The target is a UPF0033 domain-containing protein from Euryarchaeota.

Target sequence: MELKLKQIEDGVFELDVRGNACPFPQIYTELALKKIGDARLEIITDNPPSARDLPIVLKKRGYQVESEKEGDHWRIKIWK

Starting nanobody (VHH), numbered sequentially along the chain: EVQLVESGGGLVRAGGSLRLSCAASLRTFNFSILMRGWFRQDPGKEREFVAAIHIELESASYPDSVKGRFTISKDNARNAVYLQMNNLKPEDTAVYYCAVILVNLDTDKLSEYWGQGTQVTVSS

In silico complex, binder last:
């Protein structure tokens, strides 16, 4: 499987991981962060455990994180 | 090439404990390890996630069904991963599979590798 990052603004990438349960949303998020360097990342997930836990893990690793529920999914915004 | 060998399964009474081990031989070119973990499977059902160590963010993750009872750990010197299972319940009965997820550094494609499985049976 190939990681599909979508550039939505200059320096901002979006990764849609809806349809994935643990542990895959975190796996894909880690790969995306490795590829984009210092750019901002927005993760789209419909998995409640991932929406709960990803912000916690990312904040412990020094990321700034904002999570927002958008209807039937969450958008998790990640930057440094 | 990736080879994974599980051990430590067996029969235990409800409330008991078991420790599973996974020895790995990881001879791969131009790959990075993203996750080492455990899945389990009941006959006729899809595999269920049990535990993972996420390499980049250095965290462990668990589904709510086992959180607080199961602990994943690793021993880099032995190239091994362990699953400590406490307070076992009959519903934990399954074949437990060790897993590794790699990414190809040239293509960003993920590959999943599985061991042969070890039976865990929890009796009342």
């Amino acid at each position: 499987m190939e990681l599909k990052l979508k550039q939505i603004e200059d320096g901002v990438f979006e990764l849609d991981v809806r349809g994935n349960a643990c542990p895959f949303p975190q796996i894909y998020t880690e790969l995306a962060l490795k590829k984009i360097g210092d750019a901002r990342l927005e993760i789209i997930t419909d998995n409640p455990p991932s929406a709960r836990d990803l912000p916690i893990v990312l904040k412990k690793r020094g990321y700034q994180v904002e999570s927002e529920k958008e209807g039937d999914h969450w958008r998790i915004k990640i930057w440094k | 090439e990736v080879q994974l060998v599980e051990s430590g399964g067996g029969l235990v009474r409800a409330g008991g404990s078991l420790r599973l081990s996974c020895a790995a031989s990881l001879r791969t070119f131009n790959f990075s390890i993203l996750m080492r973990g455990w899945f389990r499977q009941d006959p006729g059902k899809e595999r269920e996630f049990v535990a993972a160590i996420h390499i980049e963010l250095e965290s462990a993750s668990y589904p709510d069904s086992v959180k607080g009872r199961f602990t994943i750990s690793k021993d880099n010197a032995r190239n091994a991963v362990y699953l400590q299972m406490n307070n076992l319940k009959p519903e934990d009965t399954a074949v437990y599979y060790c897993a590794v997820i790699l990414v190809n550094l040239d293509t960003d494609k993920l590959s999943e590798y599985w061991g042969q499985g070890t039976q865990v049976t929890v009796s009342s």

All structures here are computer models, and every effect on binding is predicted from them rather than measured.

## Candidate 1: A52Y and E58Q

With A52Y and E58Q in CDR2, the nanobody is predicted to bind far less tightly than the starting design, which remains the reference. Binder Ala52 only grazes target Pro23, while binder Glu58 forms a salt bridge with target Arg61. Tyrosine may be too bulky and glutamine drops the charge, but the variant has no reliable pose to test either idea against.

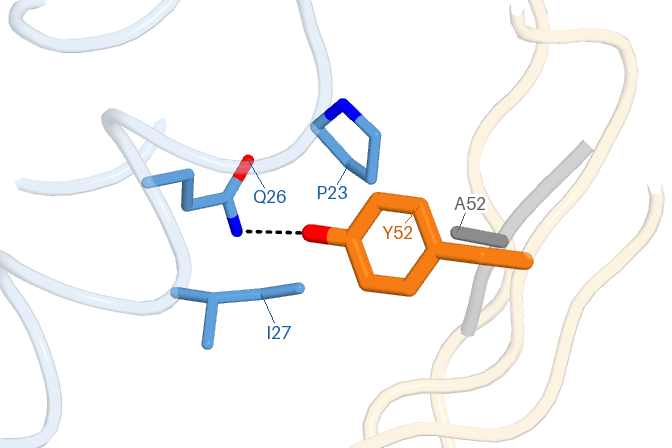
A52Y near target Pro23, Gln26 and Ile27, with the old side chain in gray, the new one in orange and target residues in blue. Throughout, dashed lines are the polar contacts of just the one model drawn; some don't hold up in repeat predictions, and the text doesn't count them.

## Candidate 2: K109W and E112L

For K109W and E112L in CDR3, the model expects binding to fall sharply. In the reference, binder Lys109 brushes target Met1 and Glu2, and binder Glu112 brushes target Phe24. Such light contacts do not explain the loss, and the variant cannot be placed with confidence. Neither mutation is kept.

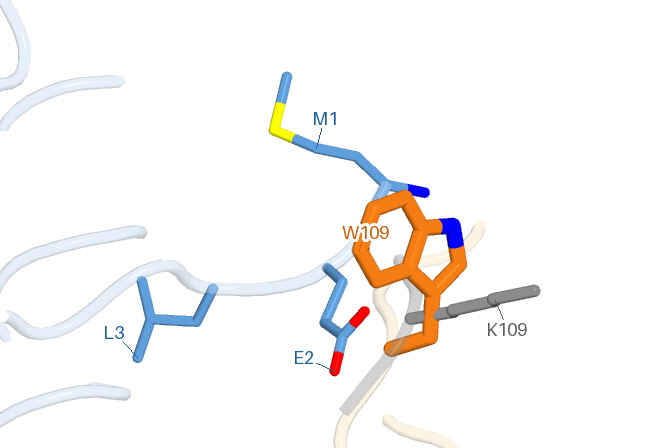
K109W laid onto the reference pose, near target Met1, Glu2 and Leu3.

## Candidate 3: H54R and S61F

With H54R and S61F in CDR2, the predicted grip loosens greatly, so the reference stands. Binder His54 rests against target Pro23 and Gln26. Arginine gives this up for a salt bridge with target Glu30, landing near the like charge of target Arg61, and binder Glu56 loses its backbone hydrogen bond to Glu30. The new bridge apparently cannot cover these costs. Binder Phe61, like the serine, hardly reaches Pro23.

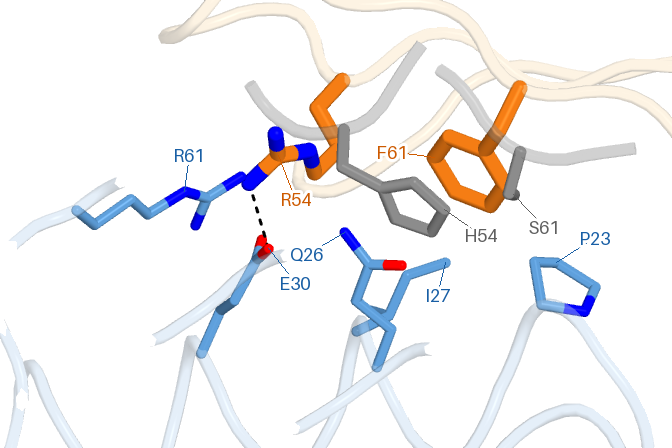
H54R and S61F with target Pro23, Gln26, Glu30 and Arg61.

## Candidate 4: E56Y and S59E

Modelled on the target, the CDR2 variant E56Y/S59E seems to bind about as well as the reference, and is not adopted. Binder Tyr56 keeps the backbone bond to target Glu30 and the packing on Glu30 and Lys34, but loses the salt bridge with Lys34. Binder Glu59 trades serine's hydrogen bond to target Gln26 for a salt bridge with target Lys60. These changes may cancel.

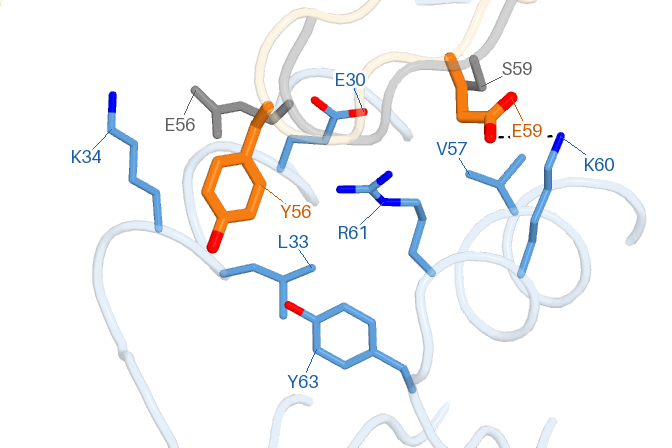
E56Y and S59E with target Glu30, Lys34, Val57 and Lys60.

## Candidate 5: H54T, I55R, V103W and D108E

Bearing H54T and I55R in CDR2 and V103W and D108E in CDR3, the binder is expected to bind much more weakly, and all are dropped. Binder Thr54 hydrogen-bonds to target Gln26 and Glu30 but leaves Pro23, while binder Arg55 stays peripheral. Binder Trp103 keeps valine's contact with target Leu31, and binder Glu108 still bridges to target Lys35 without packing against it. Losing the ring at 54 is a plausible cause, though it is not isolated.

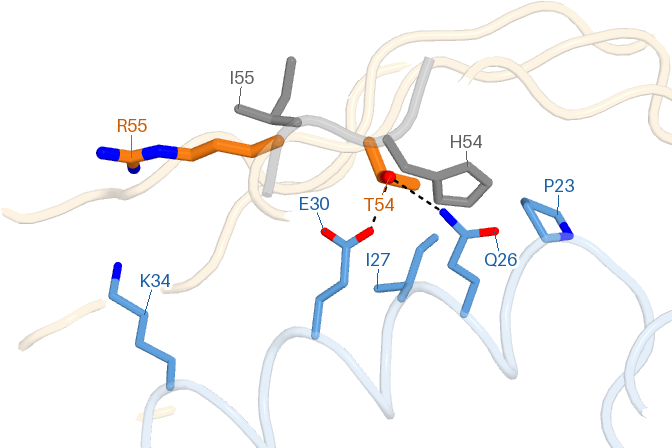
H54T and I55R with target Pro23, Gln26 and Glu30.

## Candidate 6: H54D and E112Q

The H54D/E112Q variant may well bind far less tightly, according to the model, and is set aside. Binder Asp54 loses histidine's packing and brings a negative charge close to target Glu30. Repulsion could explain why binder Glu56 and Leu57 both lose their backbone bonds to that residue. Binder Gln112 makes fuller contact with target Phe24, without rescuing the pair.

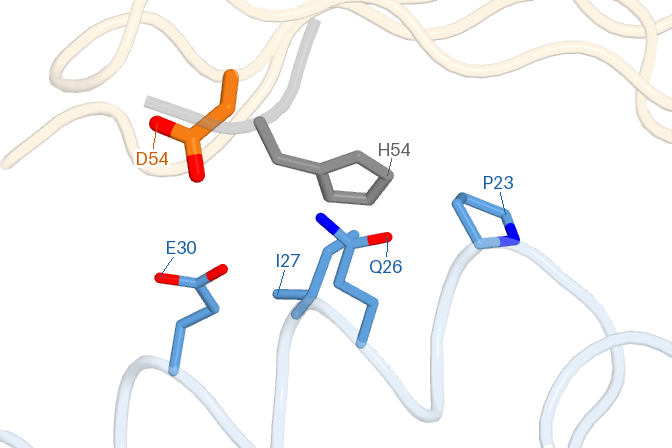
H54D with target Pro23, Gln26, Ile27 and Glu30.

## Candidate 7: A52Q, L57V, S59N and T107M

For A52Q, L57V, S59N and T107M, the model expects binding to fall, leaving the reference unchanged. Binder Leu57 lies among target Glu30, Val57, Leu58 and Arg61, with its backbone bonded to Glu30. The shorter valine touches only target Lys60 and Arg61, and the pose shifts, perhaps because this anchor is gone. Binder Gln52 gains packing on target Pro23, binder Asn59 loses the bond to target Gln26, and binder Met107 in CDR3 makes no lasting contact.

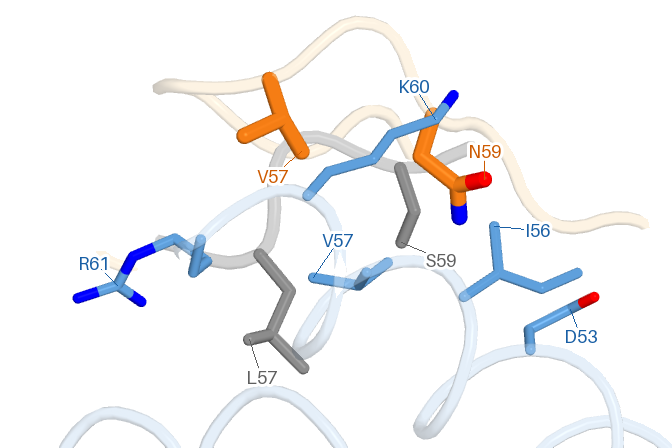
L57V and S59N near target Val57, Lys60 and Arg61, with the old binder laid onto the new pose.

## Candidate 8: I55H and K109R

With I55H and K109R, the predicted grip neither tightens nor loosens appreciably, and the reference stays. Binder His55 skims target Glu30 as isoleucine does, and binder Arg109 loses lysine's faint contact with target Met1 and Glu2. Both side chains lie at the margin, which probably explains the tolerance.

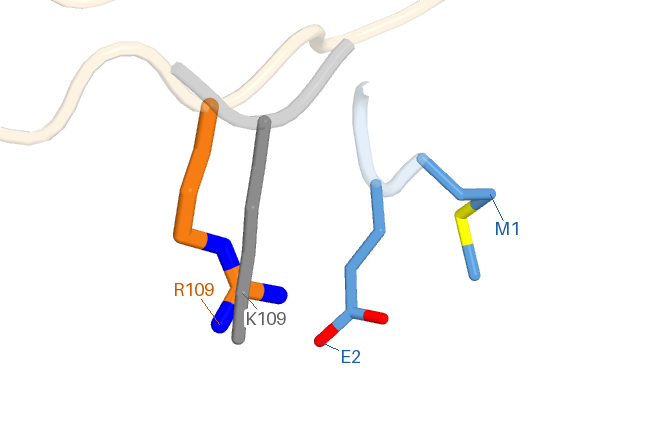
K109R near target Met1 and Glu2.

## Candidate 9: L57E and V103M

In the modelled complex, L57E/V103M appears a far weaker binder and is discarded. Binder Glu57 gains a salt bridge with target Arg61 and a hydrogen bond to Gln26. However, it abandons target Val57 and Leu58 and sits near the like charge of Glu30, to which binder positions 56 and 57 lose their backbone bonds. Binder Met103 still touches target Leu31, so suspicion falls on placing an acid in leucine's partly hydrophobic site.

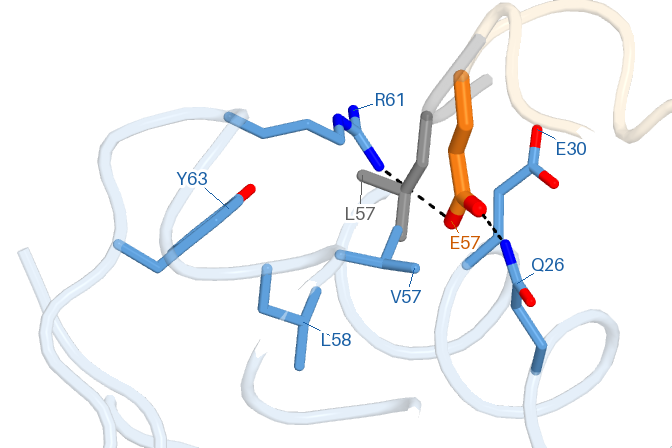
L57E with target Gln26, Glu30, Val57, Leu58 and Arg61.

## Candidate 10: E56R and S61N

Carrying E56R and S61N, the binder is predicted to bind less strongly, so neither is retained. Binder Arg56 preserves the backbone bond to target Glu30 and the packing on Glu30 and Lys34, but not the salt bridge. Tyrosine also lacks that bridge in Candidate 4, so a positive charge beside Lys34 may be the additional cost. Binder Asn61 only skirts target Cys22, Pro23 and Gln26.

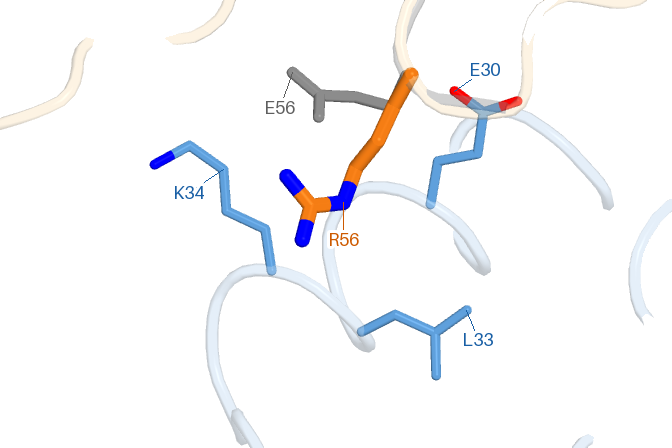
E56R with target Glu30, Leu33 and Lys34.

## Candidate 11: L34I, E56K, L57F and D108E

Together, L34I, E56K, L57F and D108E are likely to weaken modelled binding, and the reference holds. Binder Phe57 extends leucine's contacts to target Leu33 and Tyr63, and binder Ile34 in CDR1 reaches target Leu31 as well as Ile27. Binder Glu108 keeps the bridge to target Lys35. But binder Lys56 lets go of target Lys34, and neither it nor Phe57 retains a backbone bond to Glu30, losses that may outweigh the wider packing.

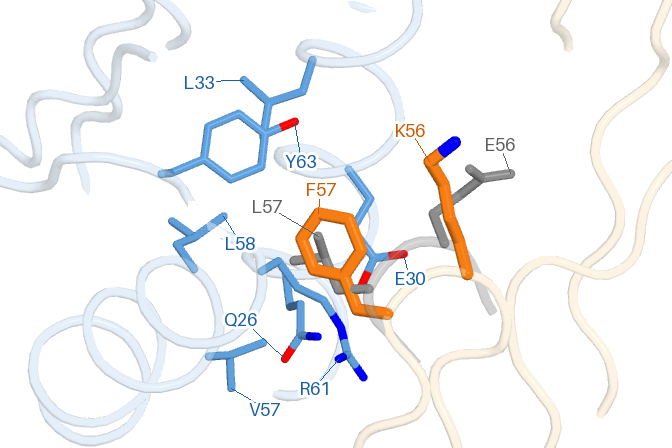
L57F and E56K with target Glu30, Leu33, Val57, Leu58 and Tyr63.

## Candidate 12: E56K and L57Q

For E56K with L57Q, the model expects a steep fall in binding, and the pair is dropped. Binder Lys56 leaves target Lys34, and its backbone bonds to target Arg61 instead of Glu30. Binder Gln57 loses its own bond to Glu30 and the packing on target Leu58 and Arg61. As with glutamate, a polar side chain seems a poor substitute for this leucine.

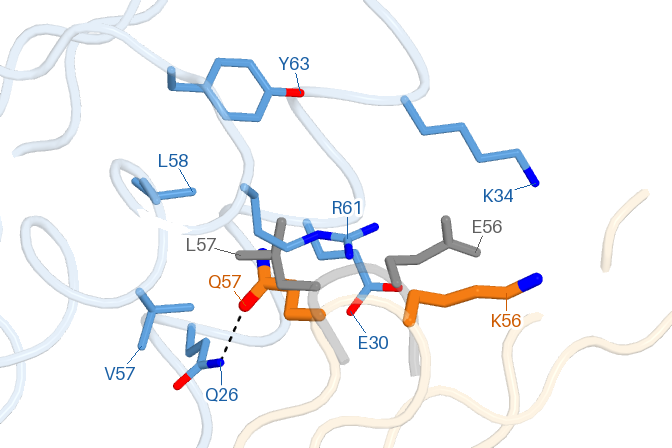
L57Q and E56K with target Glu30, Lys34, Leu58 and Arg61.

## Candidate 13: H54Y and E58R

With H54Y and E58R, the predicted grip tightens, and this variant becomes the reference. Binder Tyr54 keeps histidine's contacts with target Pro23 and Gln26 and adds Ile27, as suits a larger ring. Binder Arg58 gives up the salt bridge with target Arg61, instead lying against it and making a backbone hydrogen bond. Arginines can stack despite their like charges, which may help here. Either mutation could account for the gain.

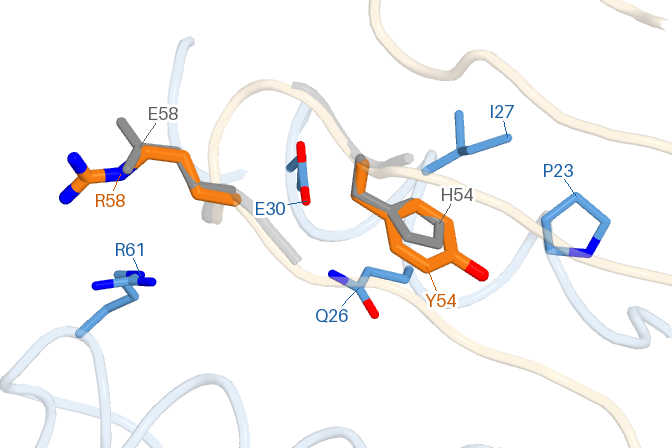
H54Y and E58R with target Pro23, Gln26, Ile27 and Arg61.

## Candidate 14: I55P, R58K, S59H and E112D

Modelled with the target, I55P/R58K/S59H/E112D looks much weaker than the new reference and is not kept. Binder Lys58 touches target Arg61 without the backbone bond, binder His59 loses the bond to target Gln26, and binder Asp112 falls away from target Phe24. Binder Pro55 remains peripheral, but proline restricts the backbone and might distort CDR2. That would fit binder Leu57 losing contact with target Leu58 and Arg61.

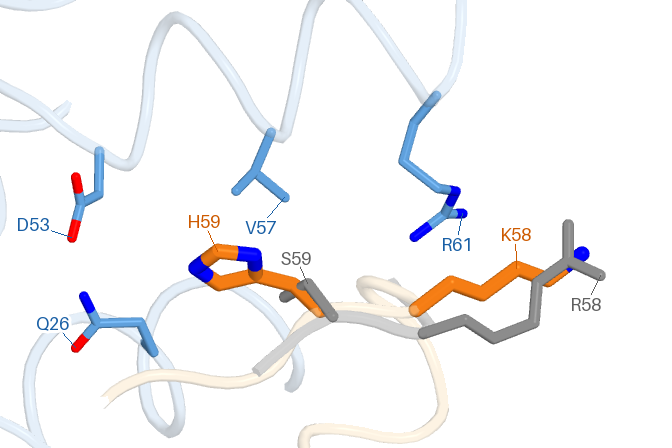
S59H and R58K with target Gln26, Val57 and Arg61.

## Candidate 15: Y54F and E112Y

Bearing Y54F and E112Y, the binder is expected to bind far less strongly, so the reference stands. Binder Phe54 keeps all of tyrosine's contacts and adds target Glu30. Binder Tyr112 settles against target Phe24, while binder Ile101 loses Phe24 and binder Leu34 loses target Ile27. The missing hydroxyl or crowding by Tyr112 could matter, but the contacts do not clearly explain so large a drop.

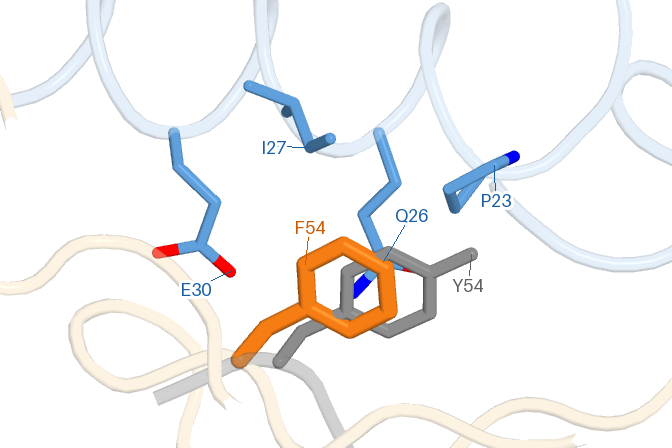
Y54F with target Pro23, Gln26, Ile27 and Glu30.

## Candidate 16: D108G and E112M

The D108G/E112M variant may well bind as tightly as the reference, by prediction, and does not replace it. Binder Gly108 loses both the salt bridge and the packing with target Lys35, while binder Met112 only brushes target Phe24. The bridge may be worth little, or new contacts from binder Leu34 and Leu110 to target Leu31 may compensate.

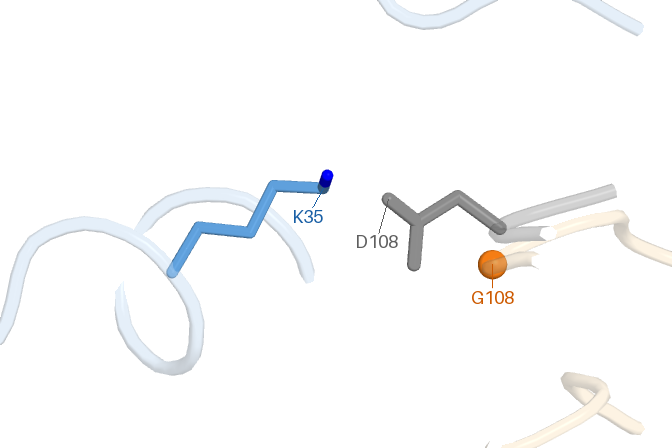
D108G beside target Lys35.

## Candidate 17: E56I and K109Q

For E56I and K109Q, the model expects binding to rise, and both enter the reference. Binder Ile56 loses the salt bridge with target Lys34 but keeps the backbone bond to Glu30 and packs on both residues. Isoleucine may suit their aliphatic stems while removing an acid from beside Glu30. Binder Leu57 also reaches target Leu33. Binder position 109 has no stable contact before or after, although an indirect effect remains possible.

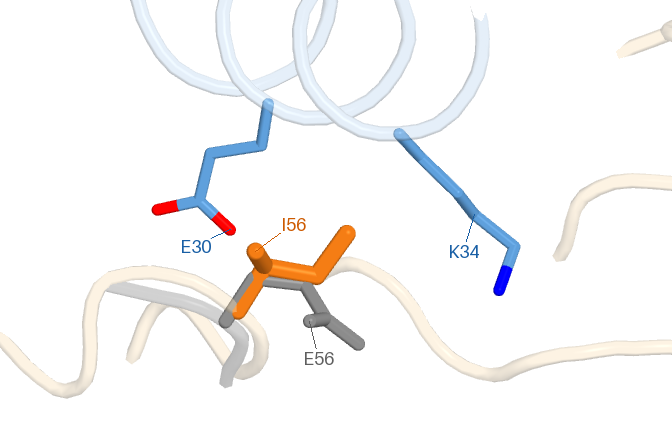
E56I with target Glu30 and Lys34.

## Candidate 18: R36M, I101A, S111T and E112M

With R36M in CDR1 and I101A, S111T and E112M in CDR3, the predicted grip tightens, and all are carried forward. Binder Ala101 keeps target Ile27 but releases Phe24. Binder Met112 lies against Phe24, as glutamate does in the current reference, and is a more natural partner for an aromatic ring. Binder positions 36 and 111 stay out of steady contact.

Elsewhere, binder Leu34 gains target Glu30 and Leu31, and binder Ile55 gains a backbone bond to Glu30, while binder Tyr54 and Leu57 shed some packing. This suggests a small reseating, for which no single mutation can be credited.

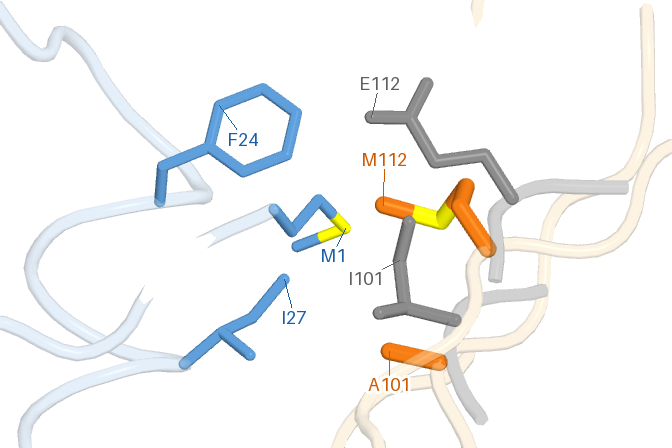
E112M and I101A with target Met1, Phe24 and Ile27.

## Final design and what the predictions favor

The best design is Candidate 18, which carries R36M, H54Y, E56I, E58R, I101A, K109Q, S111T and E112M. Its interface is modelled with confidence, and it is predicted to bind far more tightly than the starting nanobody.

Final sequence: EVQLVESGGGLVRAGGSLRLSCAASLRTFNFSILMMGWFRQDPGKEREFVAAIYIILRSASYPDSVKGRFTISKDNARNAVYLQMNNLKPEDTAVYYCAVALVNLDTDQLTMYWGQGTQVTVSS

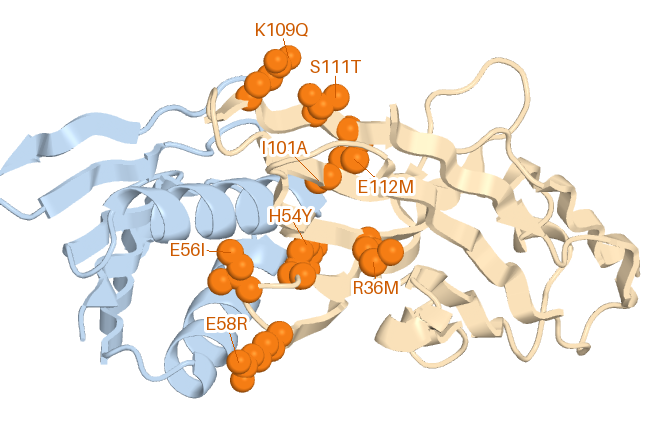
The final complex, with the target in pale blue, the binder in pale orange and side chains that differ from the start as orange spheres.

The predictions favor mostly nonpolar cover for the target's helical face at Pro23, Phe24, Ile27, Tyr28 and Leu31. Binder Leu34, Met35, framework Phe39 and Phe49, and CDR3 Ala101, Val103, Leu110 and Met112 supply it.

In CDR2, they favor backbone hydrogen bonds from binder positions 55 to 57 to target Glu30. Position 54 does best with a ring bearing a polar group, tyrosine or histidine, against target Pro23 and Gln26. Position 56 suits an uncharged side chain such as isoleucine beside target Lys34. Position 57 calls for leucine against target Val57 and Leu58, and position 58 accommodates arginine alongside target Arg61.

The predictions argue against small polar residues or arginine at binder position 54, positive charge at 56, polar replacements at 57 and changes that break the backbone bonds to target Glu30, though all this evidence comes from combined mutations. Salt bridges are a poor guide: those to target Lys34 and Arg61 vanish in improved designs, and new ones do not make up for lost packing.